# Substitutions in a minibinder against a Rickettsiales COQ9 family protein

The target is a COQ9 family protein from Rickettsiales.

Target sequence: MTENIEDLKKKILFSVLEILPYEKFDGNIISKACKNINIQKEYSNLLFPNGRIEVLEFFRDYIDEIMLRRINKELVNIKSITAKIYESIKIRLEILDIHRIIIPKIISFYSMPWNHFKLYPYTWKSMNLIWRIAGGDKSTDFNYYTKRGLLTGVYWSTIVYWLQDESLNYQSTHDFLQRELNLIVKIGIKLANK

Starting binder sequence: SKRKLTKEEQQIKNDILGVLFSITFAGFSYYFFEGKDKVSDEELKEIKDILDELEKIAEEIKKIVPDDDLFLNIYLNILYKFKDELN

Folding the sequences together gives this model.
Amino acid sequence: MTENIEDLKKKILFSVLEILPYEKFDGNIISKACKNINIQKEYSNLLFPNGRIEVLEFFRDYIDEIMLRRINKELVNIKSITAKIYESIKIRLEILDIHRIIIPKIISFYSMPWNHFKLYPYTWKSMNLIWRIAGGDKSTDFNYYTKRGLLTGVYWSTIVYWLQDESLNYQSTHDFLQRELNLIVKIGIKLANK
Amino acid sequence: SKRKLTKEEQQIKNDILGVLFSITFAGFSYYFFEGKDKVSDEELKEIKDILDELEKIAEEIKKIVPDDDLFLNIYLNILYKFKDELN
Repeated sequence: MTENIEDLKKKILFSVLEILPYEKFDGNIISKACKNINIQKEYSNLLFPNGRIEVLEFFRDYIDEIMLRRINKELVNIKSITAKIYESIKIRLEILDIHRIIIPKIISFYSMPWNHFKLYPYTWKSMNLIWRIAGGDKSTDFNYYTKRGLLTGVYWSTIVYWLQDESLNYQSTHDFLQRELNLIVKIGIKLANK
Repeated sequence: SKRKLTKEEQQIKNDILGVLFSITFAGFSYYFFEGKDKVSDEELKEIKDILDELEKIAEEIKKIVPDDDLFLNIYLNILYKFKDELN
């Protein structure tokens, strides 16, 4: 049986996700993950040469893949841009909820000064995918970047809210997300009218 | 000592912080993706002035919430890192 690089990277990613609740997210996590599934630890450096950053980028891509399949399947009939963004972020939270226990470790990793510059392209890419599906985006200038920046902010504030939410089925998080999206739409309309 | 916020006050506080997140990320996204060679000195100053105003709002919120308020502390961490990057 011939295993391609992507399949092997997925196996290592899933092993990281499995052990991360019980391990530090440090420079040894990938080699520990390899050991956990009886893969030579040398594969950690071969497949993830940039270490934890590359594992997190691969995790984002994995989440994005699932999110896009669900958006395309479940949201095809939603015409409103704002409603589609709302439902897309809800879908992403549902997918992330499977991994909720490790999300604080990811936030902590990006809170370090030497890592924070990688957070914005990491998250912005996912928000760009949502915008492209919801709006058919044709912007090329200030509005292109500010719309995605606003959405990135909504996403991160929603994540922070979500991690503290004890409400049934995260209803308070969903209400917060809706209010924030309504507010940034109002901000965008006022800026366009100046 | 700081008093306990009502449910309505807590919602307003969280909604304000959400807007601060959004404006902060909007300003930084413009700077980060345009690159500093393409952002004018005037645009950079405007972004810095906006972040300074957001900091003032966050400091007022800090006066009325517990010192361990997670939402505010995460926001301030992000804000200060953005401001450091712009220098």

All structures and outcomes here are computer predictions, reflecting a model's assessment of the interface rather than measurements.

## 1. F71Y

F71Y, in binder helix 3, ranks worse than the starting design. Phenylalanine rests against target S157, V160 and F176. Tyrosine exchanges F176 for target Y161 and hydrogen-bonds to the S157 backbone, while binder E34 loses contact with target Y145. The new bond may not repay the cost of accommodating a hydroxyl on a rigid ring.

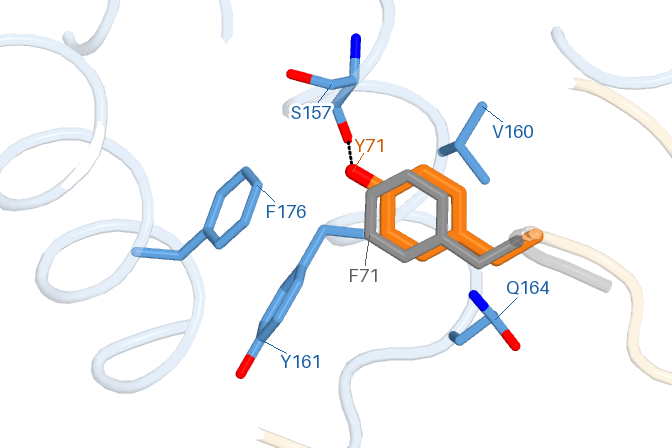
F71Y, with the old side chain in gray, the new one in orange, and target S157, V160, Y161, Q164 and F176 in blue. In every panel, a dashed line is a polar contact in that particular model; the text follows the consensus of the predictions, so the two can differ.

## 2. S29V

S29V, in helix 1, is expected to reduce affinity. Serine only grazes target W124, Y145 and G149, whereas valine sits against Y120, Y145 and G149. Binder F25 also trades target G149 for L119, so the branched side chain may disturb its neighbour's fit.

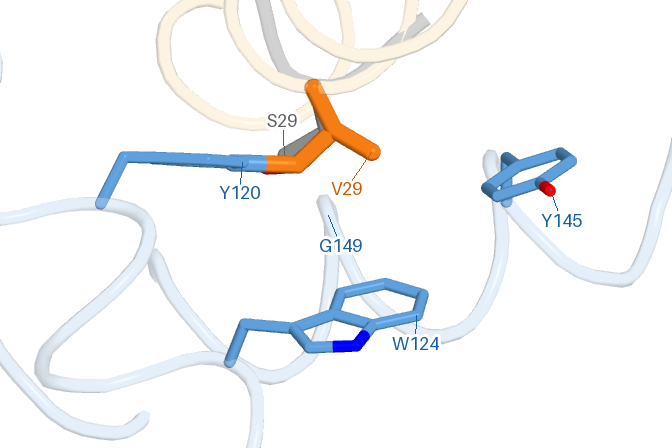
S29V beside target Y120, W124, Y145 and G149.

## 3. F21D

With F21D in helix 1, the candidate ranks far worse. Phenylalanine covers target G153 and S157, but the aspartate variant cannot be placed reliably on the target. A short, charged side chain is probably a poor cover for the surface these small residues leave open.

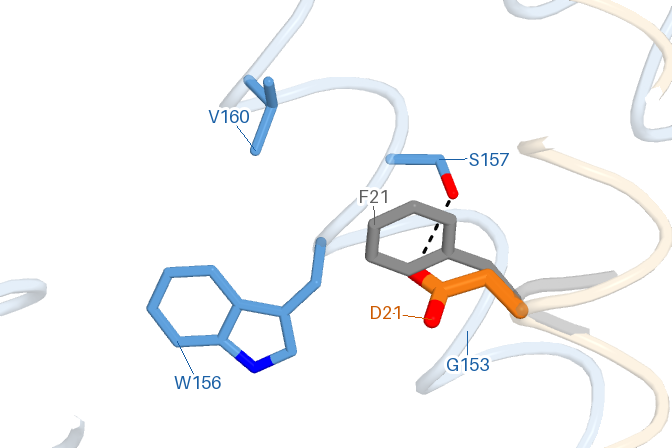
F21D near target G153, W156, S157 and V160.

## 4. S22I

The helix 1 substitution S22I is expected to reduce affinity sharply. Serine touches target L150, and isoleucine additionally reaches G153, V154, E180 and I184. However, binder F21 loses target G153 and binder F25 loses target G149, suggesting that the extra bulk lifts these rings from the target helix.

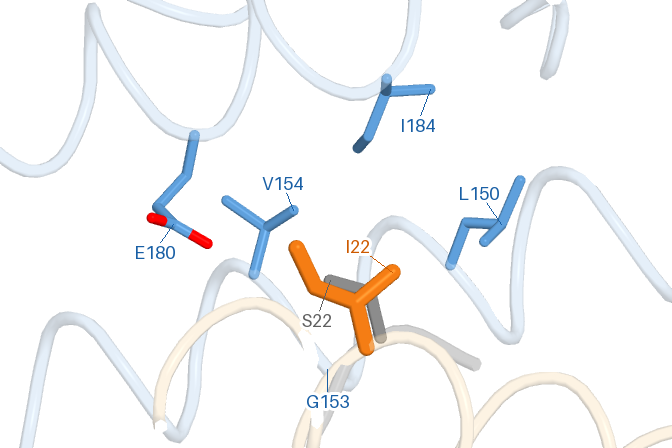
S22I among target L150, G153, V154, E180 and I184.

## 5. F71M

F71M ranks better and replaces the start as the best design so far. Methionine keeps target S157 and V160 and exchanges F176 for Y161. Elsewhere, binder S22 gains a hydrogen bond to the target L150 backbone, and binder L70 reaches target V160. Tyrosine also contacts Y161, so the benefit more plausibly comes from methionine's flexible, nonpolar chain than from that contact alone.

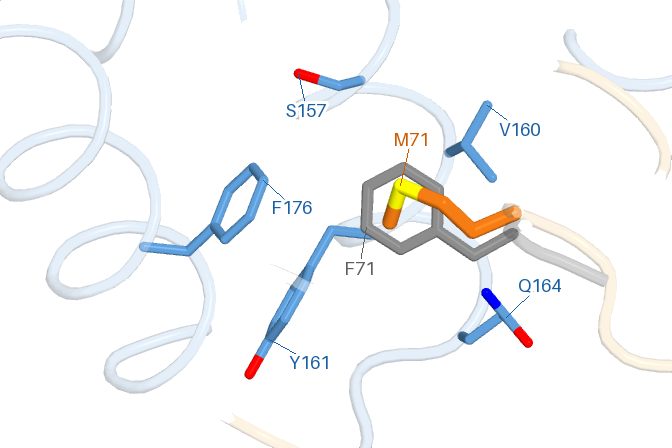
F71M beside target S157, V160, Y161 and F176.

## 6. S29T

S29T leaves the ranking essentially unchanged and is not kept. In the best design so far, serine touches target Y120 and Y145, hydrogen-bonding to the former and to the backbone of the latter. Threonine lies against target Y145 and G149 without those bonds, and the altered packing may offset their loss.

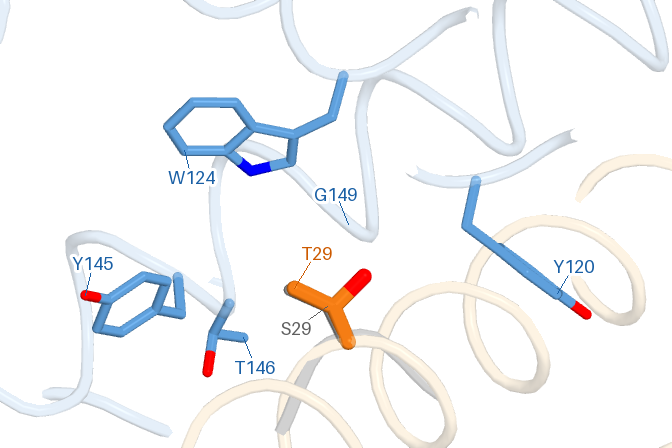
S29T near target Y120, Y145 and G149.

## 7. N14Y and S22N

Together, N14Y and S22N in helix 1 rank far worse. Tyrosine retains asparagine's contact with target Y161 and adds a hydrogen bond to Q164. At binder position 22, serine hydrogen-bonds to the backbones of target L150 and V154; asparagine keeps the V154 bond but leaves L150 and bonds to E180. Binder D15 stops packing against target R179, and binder V19 loses its backbone bond to E180. Crowding at position 22 would agree with S22I, although neither substitution is tested alone.

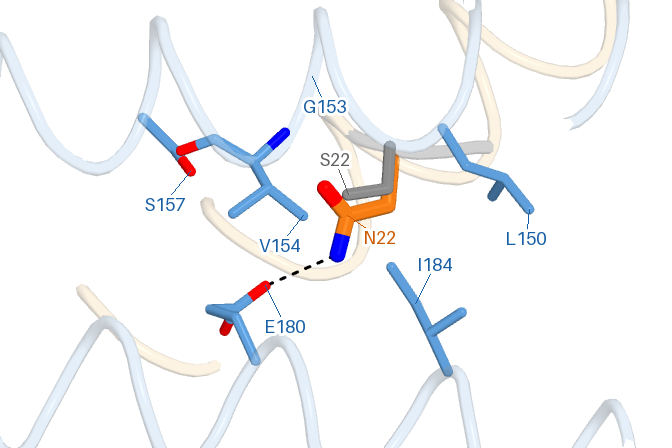
S22N among target L150, G153, V154 and E180.

## 8. S29F

S29F is expected to enhance affinity and is carried forward with M71. The ring gives up serine's hydrogen bonds but nestles among target Y120, W124, Y145, R148, G149 and T152. Binder F25 also gains target W156, and binder Y30 gains target T146. Phenylalanine appears to fill an aromatic-lined hollow that serine, valine and threonine are too small to span.

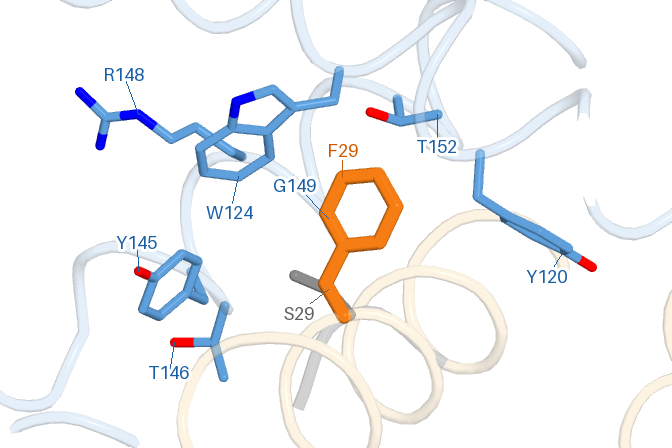
S29F among target Y120, W124, Y145, R148, G149 and T152.

## 9. F29D and N77E

Combining F29D in helix 1 with N77E in helix 3 gives a worse ranking. Aspartate hydrogen-bonds to target Y120 and W124 but lacks the ring's packing against W124, R148 and T152. Binder N77 rests on target S111, whereas glutamate only skims S111 and H116. Replacing the ring with a charge is a likely cost, though N77E may contribute.

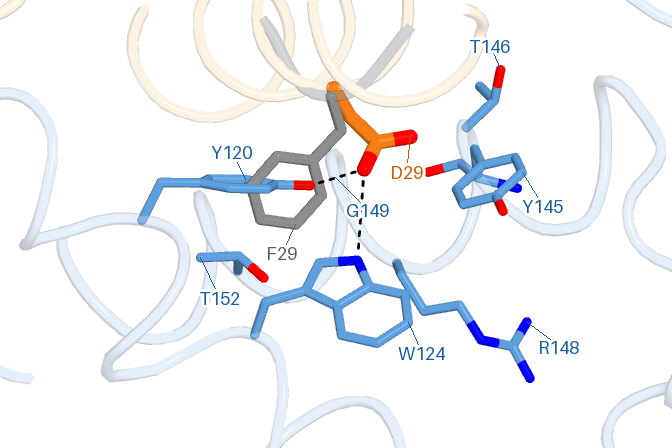
F29D beside target Y120, W124, Y145, R148 and T152.

## 10. S22F and A26T

A large drop in affinity is expected from S22F with A26T, both in helix 1. The original small residues each touch target L150, and serine also bonds to the target backbone. No dependable bound arrangement emerges for the variant. Larger side chains probably obstruct this close approach, but their separate effects are unknown.

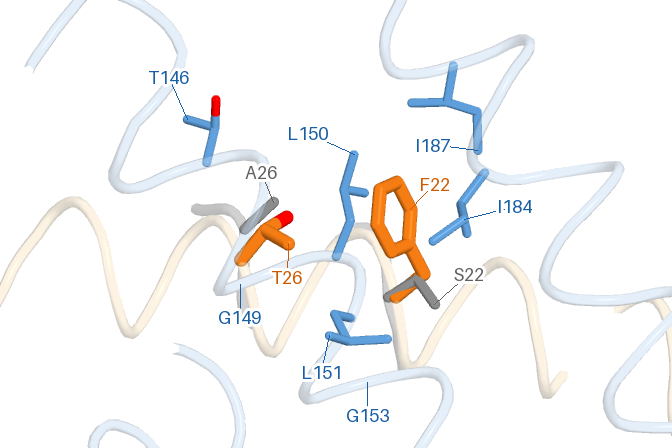
S22F and A26T laid onto the earlier design's pose, near target T146, L150, G153 and I184.

## 11. E46D

E46D, in helix 2, ranks level with the best design so far and is not adopted. Neither side chain holds a persistent target contact in this comparison, which may explain why shortening it while keeping its charge matters little.

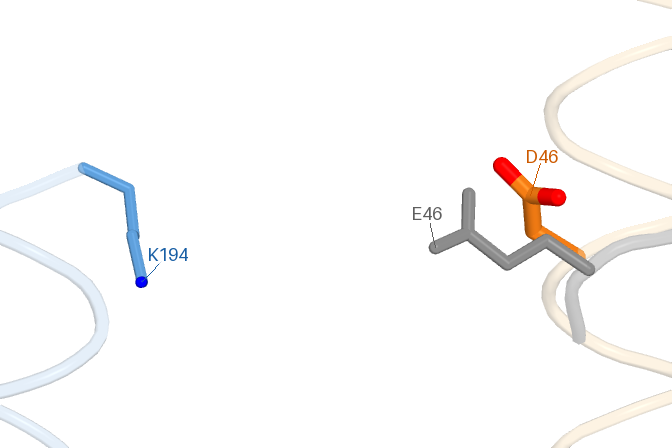
E46D with target K194.

## 12. F28I and E34K

The helix 1 pair F28I and E34K ranks better, and both join the best design so far. Isoleucine keeps phenylalanine's contact with target Y120 but not F117, while lysine lies against target Y145 as glutamate does. Binder F29 gains target T123 and binder F32 gains Y120, but binder F25 loses target L119 and W156. These mixed changes do not clearly explain the gain, and neither substitution can be credited alone.

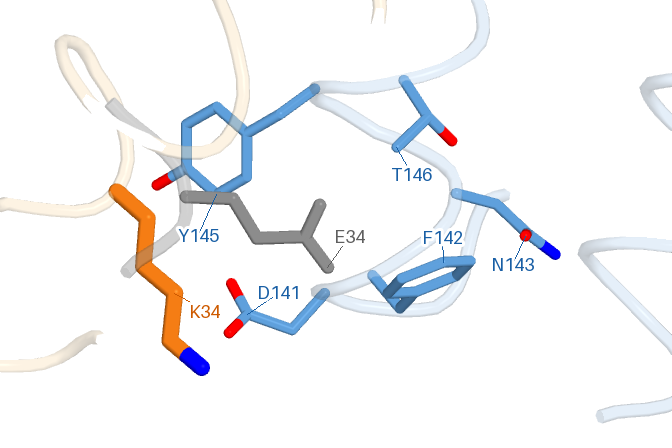
E34K near target D141, F142 and Y145.

## 13. K34S

Predicted affinity holds steady with K34S, so lysine stays. Both side chains touch target Y145, and in the variant the backbone of binder F33 gains a hydrogen bond to that residue. A positive charge at binder position 34 therefore seems unnecessary.

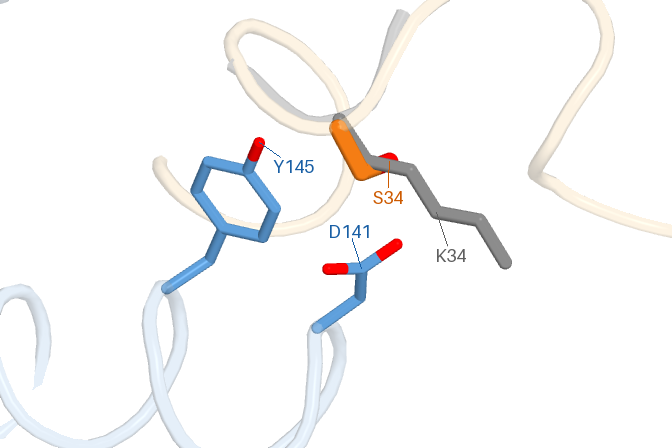
K34S beside target D141 and Y145.

## 14. F21L

The F21L candidate ranks about the same, and phenylalanine is retained. Leucine covers the same target residues, G153, W156 and S157, while binder S22 picks up a G153 contact and binder F25 loses one. Taken with F21D, this suggests that the site needs hydrophobic bulk but not necessarily a ring.

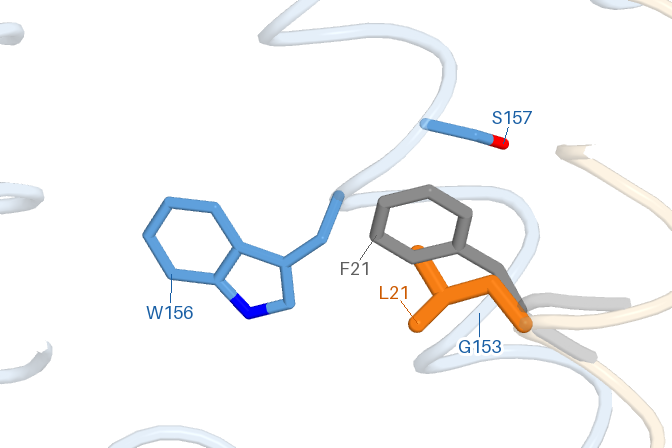
F21L against target G153, W156 and S157.

## 15. E53K

E53K, in helix 2, makes no appreciable difference to the ranking and is not carried forward. Neither glutamate nor lysine steadily contacts the target, so the charge reversal is probably too remote to matter.

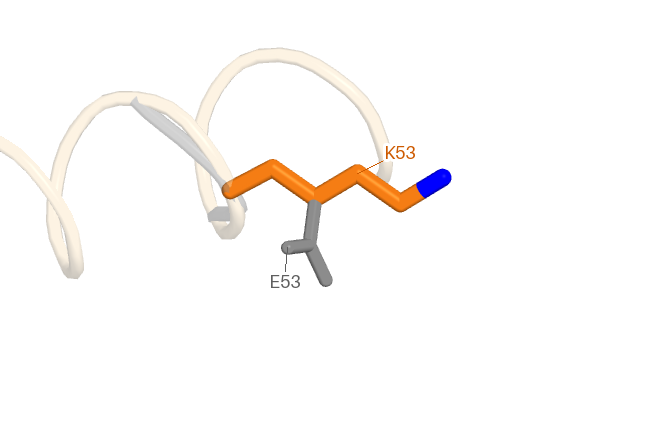
E53K, with no target residue close enough to be drawn.

## 16. F33L

F33L, in helix 1, is expected to leave affinity much as it is, and the best design so far stands. Phenylalanine contacts target Y120, P121, W124 and Y145. Leucine keeps only W124 and Y145, while binder F29 gains Y145. The retained packing may be sufficient here.

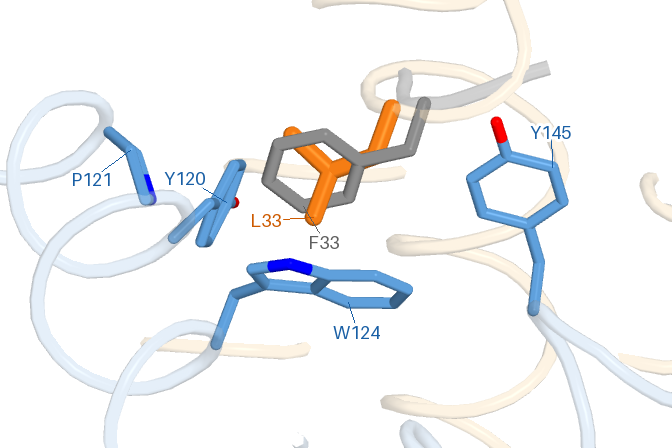
F33L beside target Y120, P121, W124 and Y145.

## The final design and what the target favors

The best design overall carries F28I, S29F, E34K and F71M. It ranks far better than the start, and its interface is predicted with confidence.

Final binder sequence: SKRKLTKEEQQIKNDILGVLFSITFAGIFYYFFKGKDKVSDEELKEIKDILDELEKIAEEIKKIVPDDDLMLNIYLNILYKFKDELN

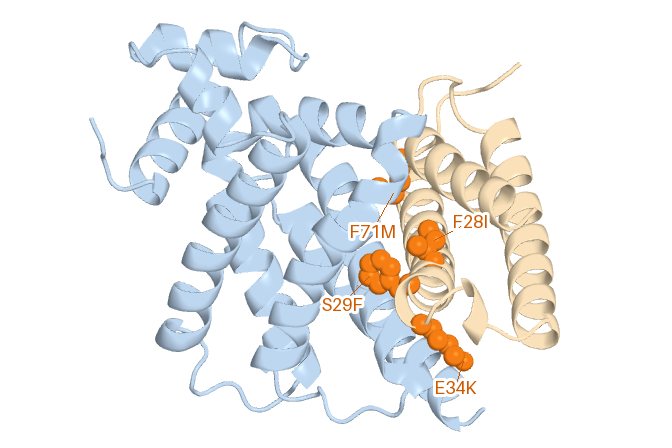
The final complex, with the target in pale blue, the binder in pale orange and side chains that differ from the start as orange spheres.

The predictions favor a largely hydrophobic face on binder helix 1, laid over target G149 and G153 and the nearby aromatic residues. Binder position 29 does best with phenylalanine, reaching target Y120 and W124. Binder positions 21 and 33 accept phenylalanine or leucine. Binder F25 and the salt bridge from binder D15 to target R179 also belong to this interface, although neither is varied. On helix 3, flexible methionine at position 71 is favored over either aromatic residue tried against target S157 and V160.

Among the large side chains, the predictions favor keeping binder position 22 small, with serine bonding to the target backbone. Binder positions 34, 46 and 53 tolerate the polar alternatives tried. The changes to avoid are added bulk at 22, aspartate at 21 and probably at 29, valine at 29, and tyrosine at 71. Extra contacts or hydrogen bonds appear to help only when the surrounding packing can accommodate them.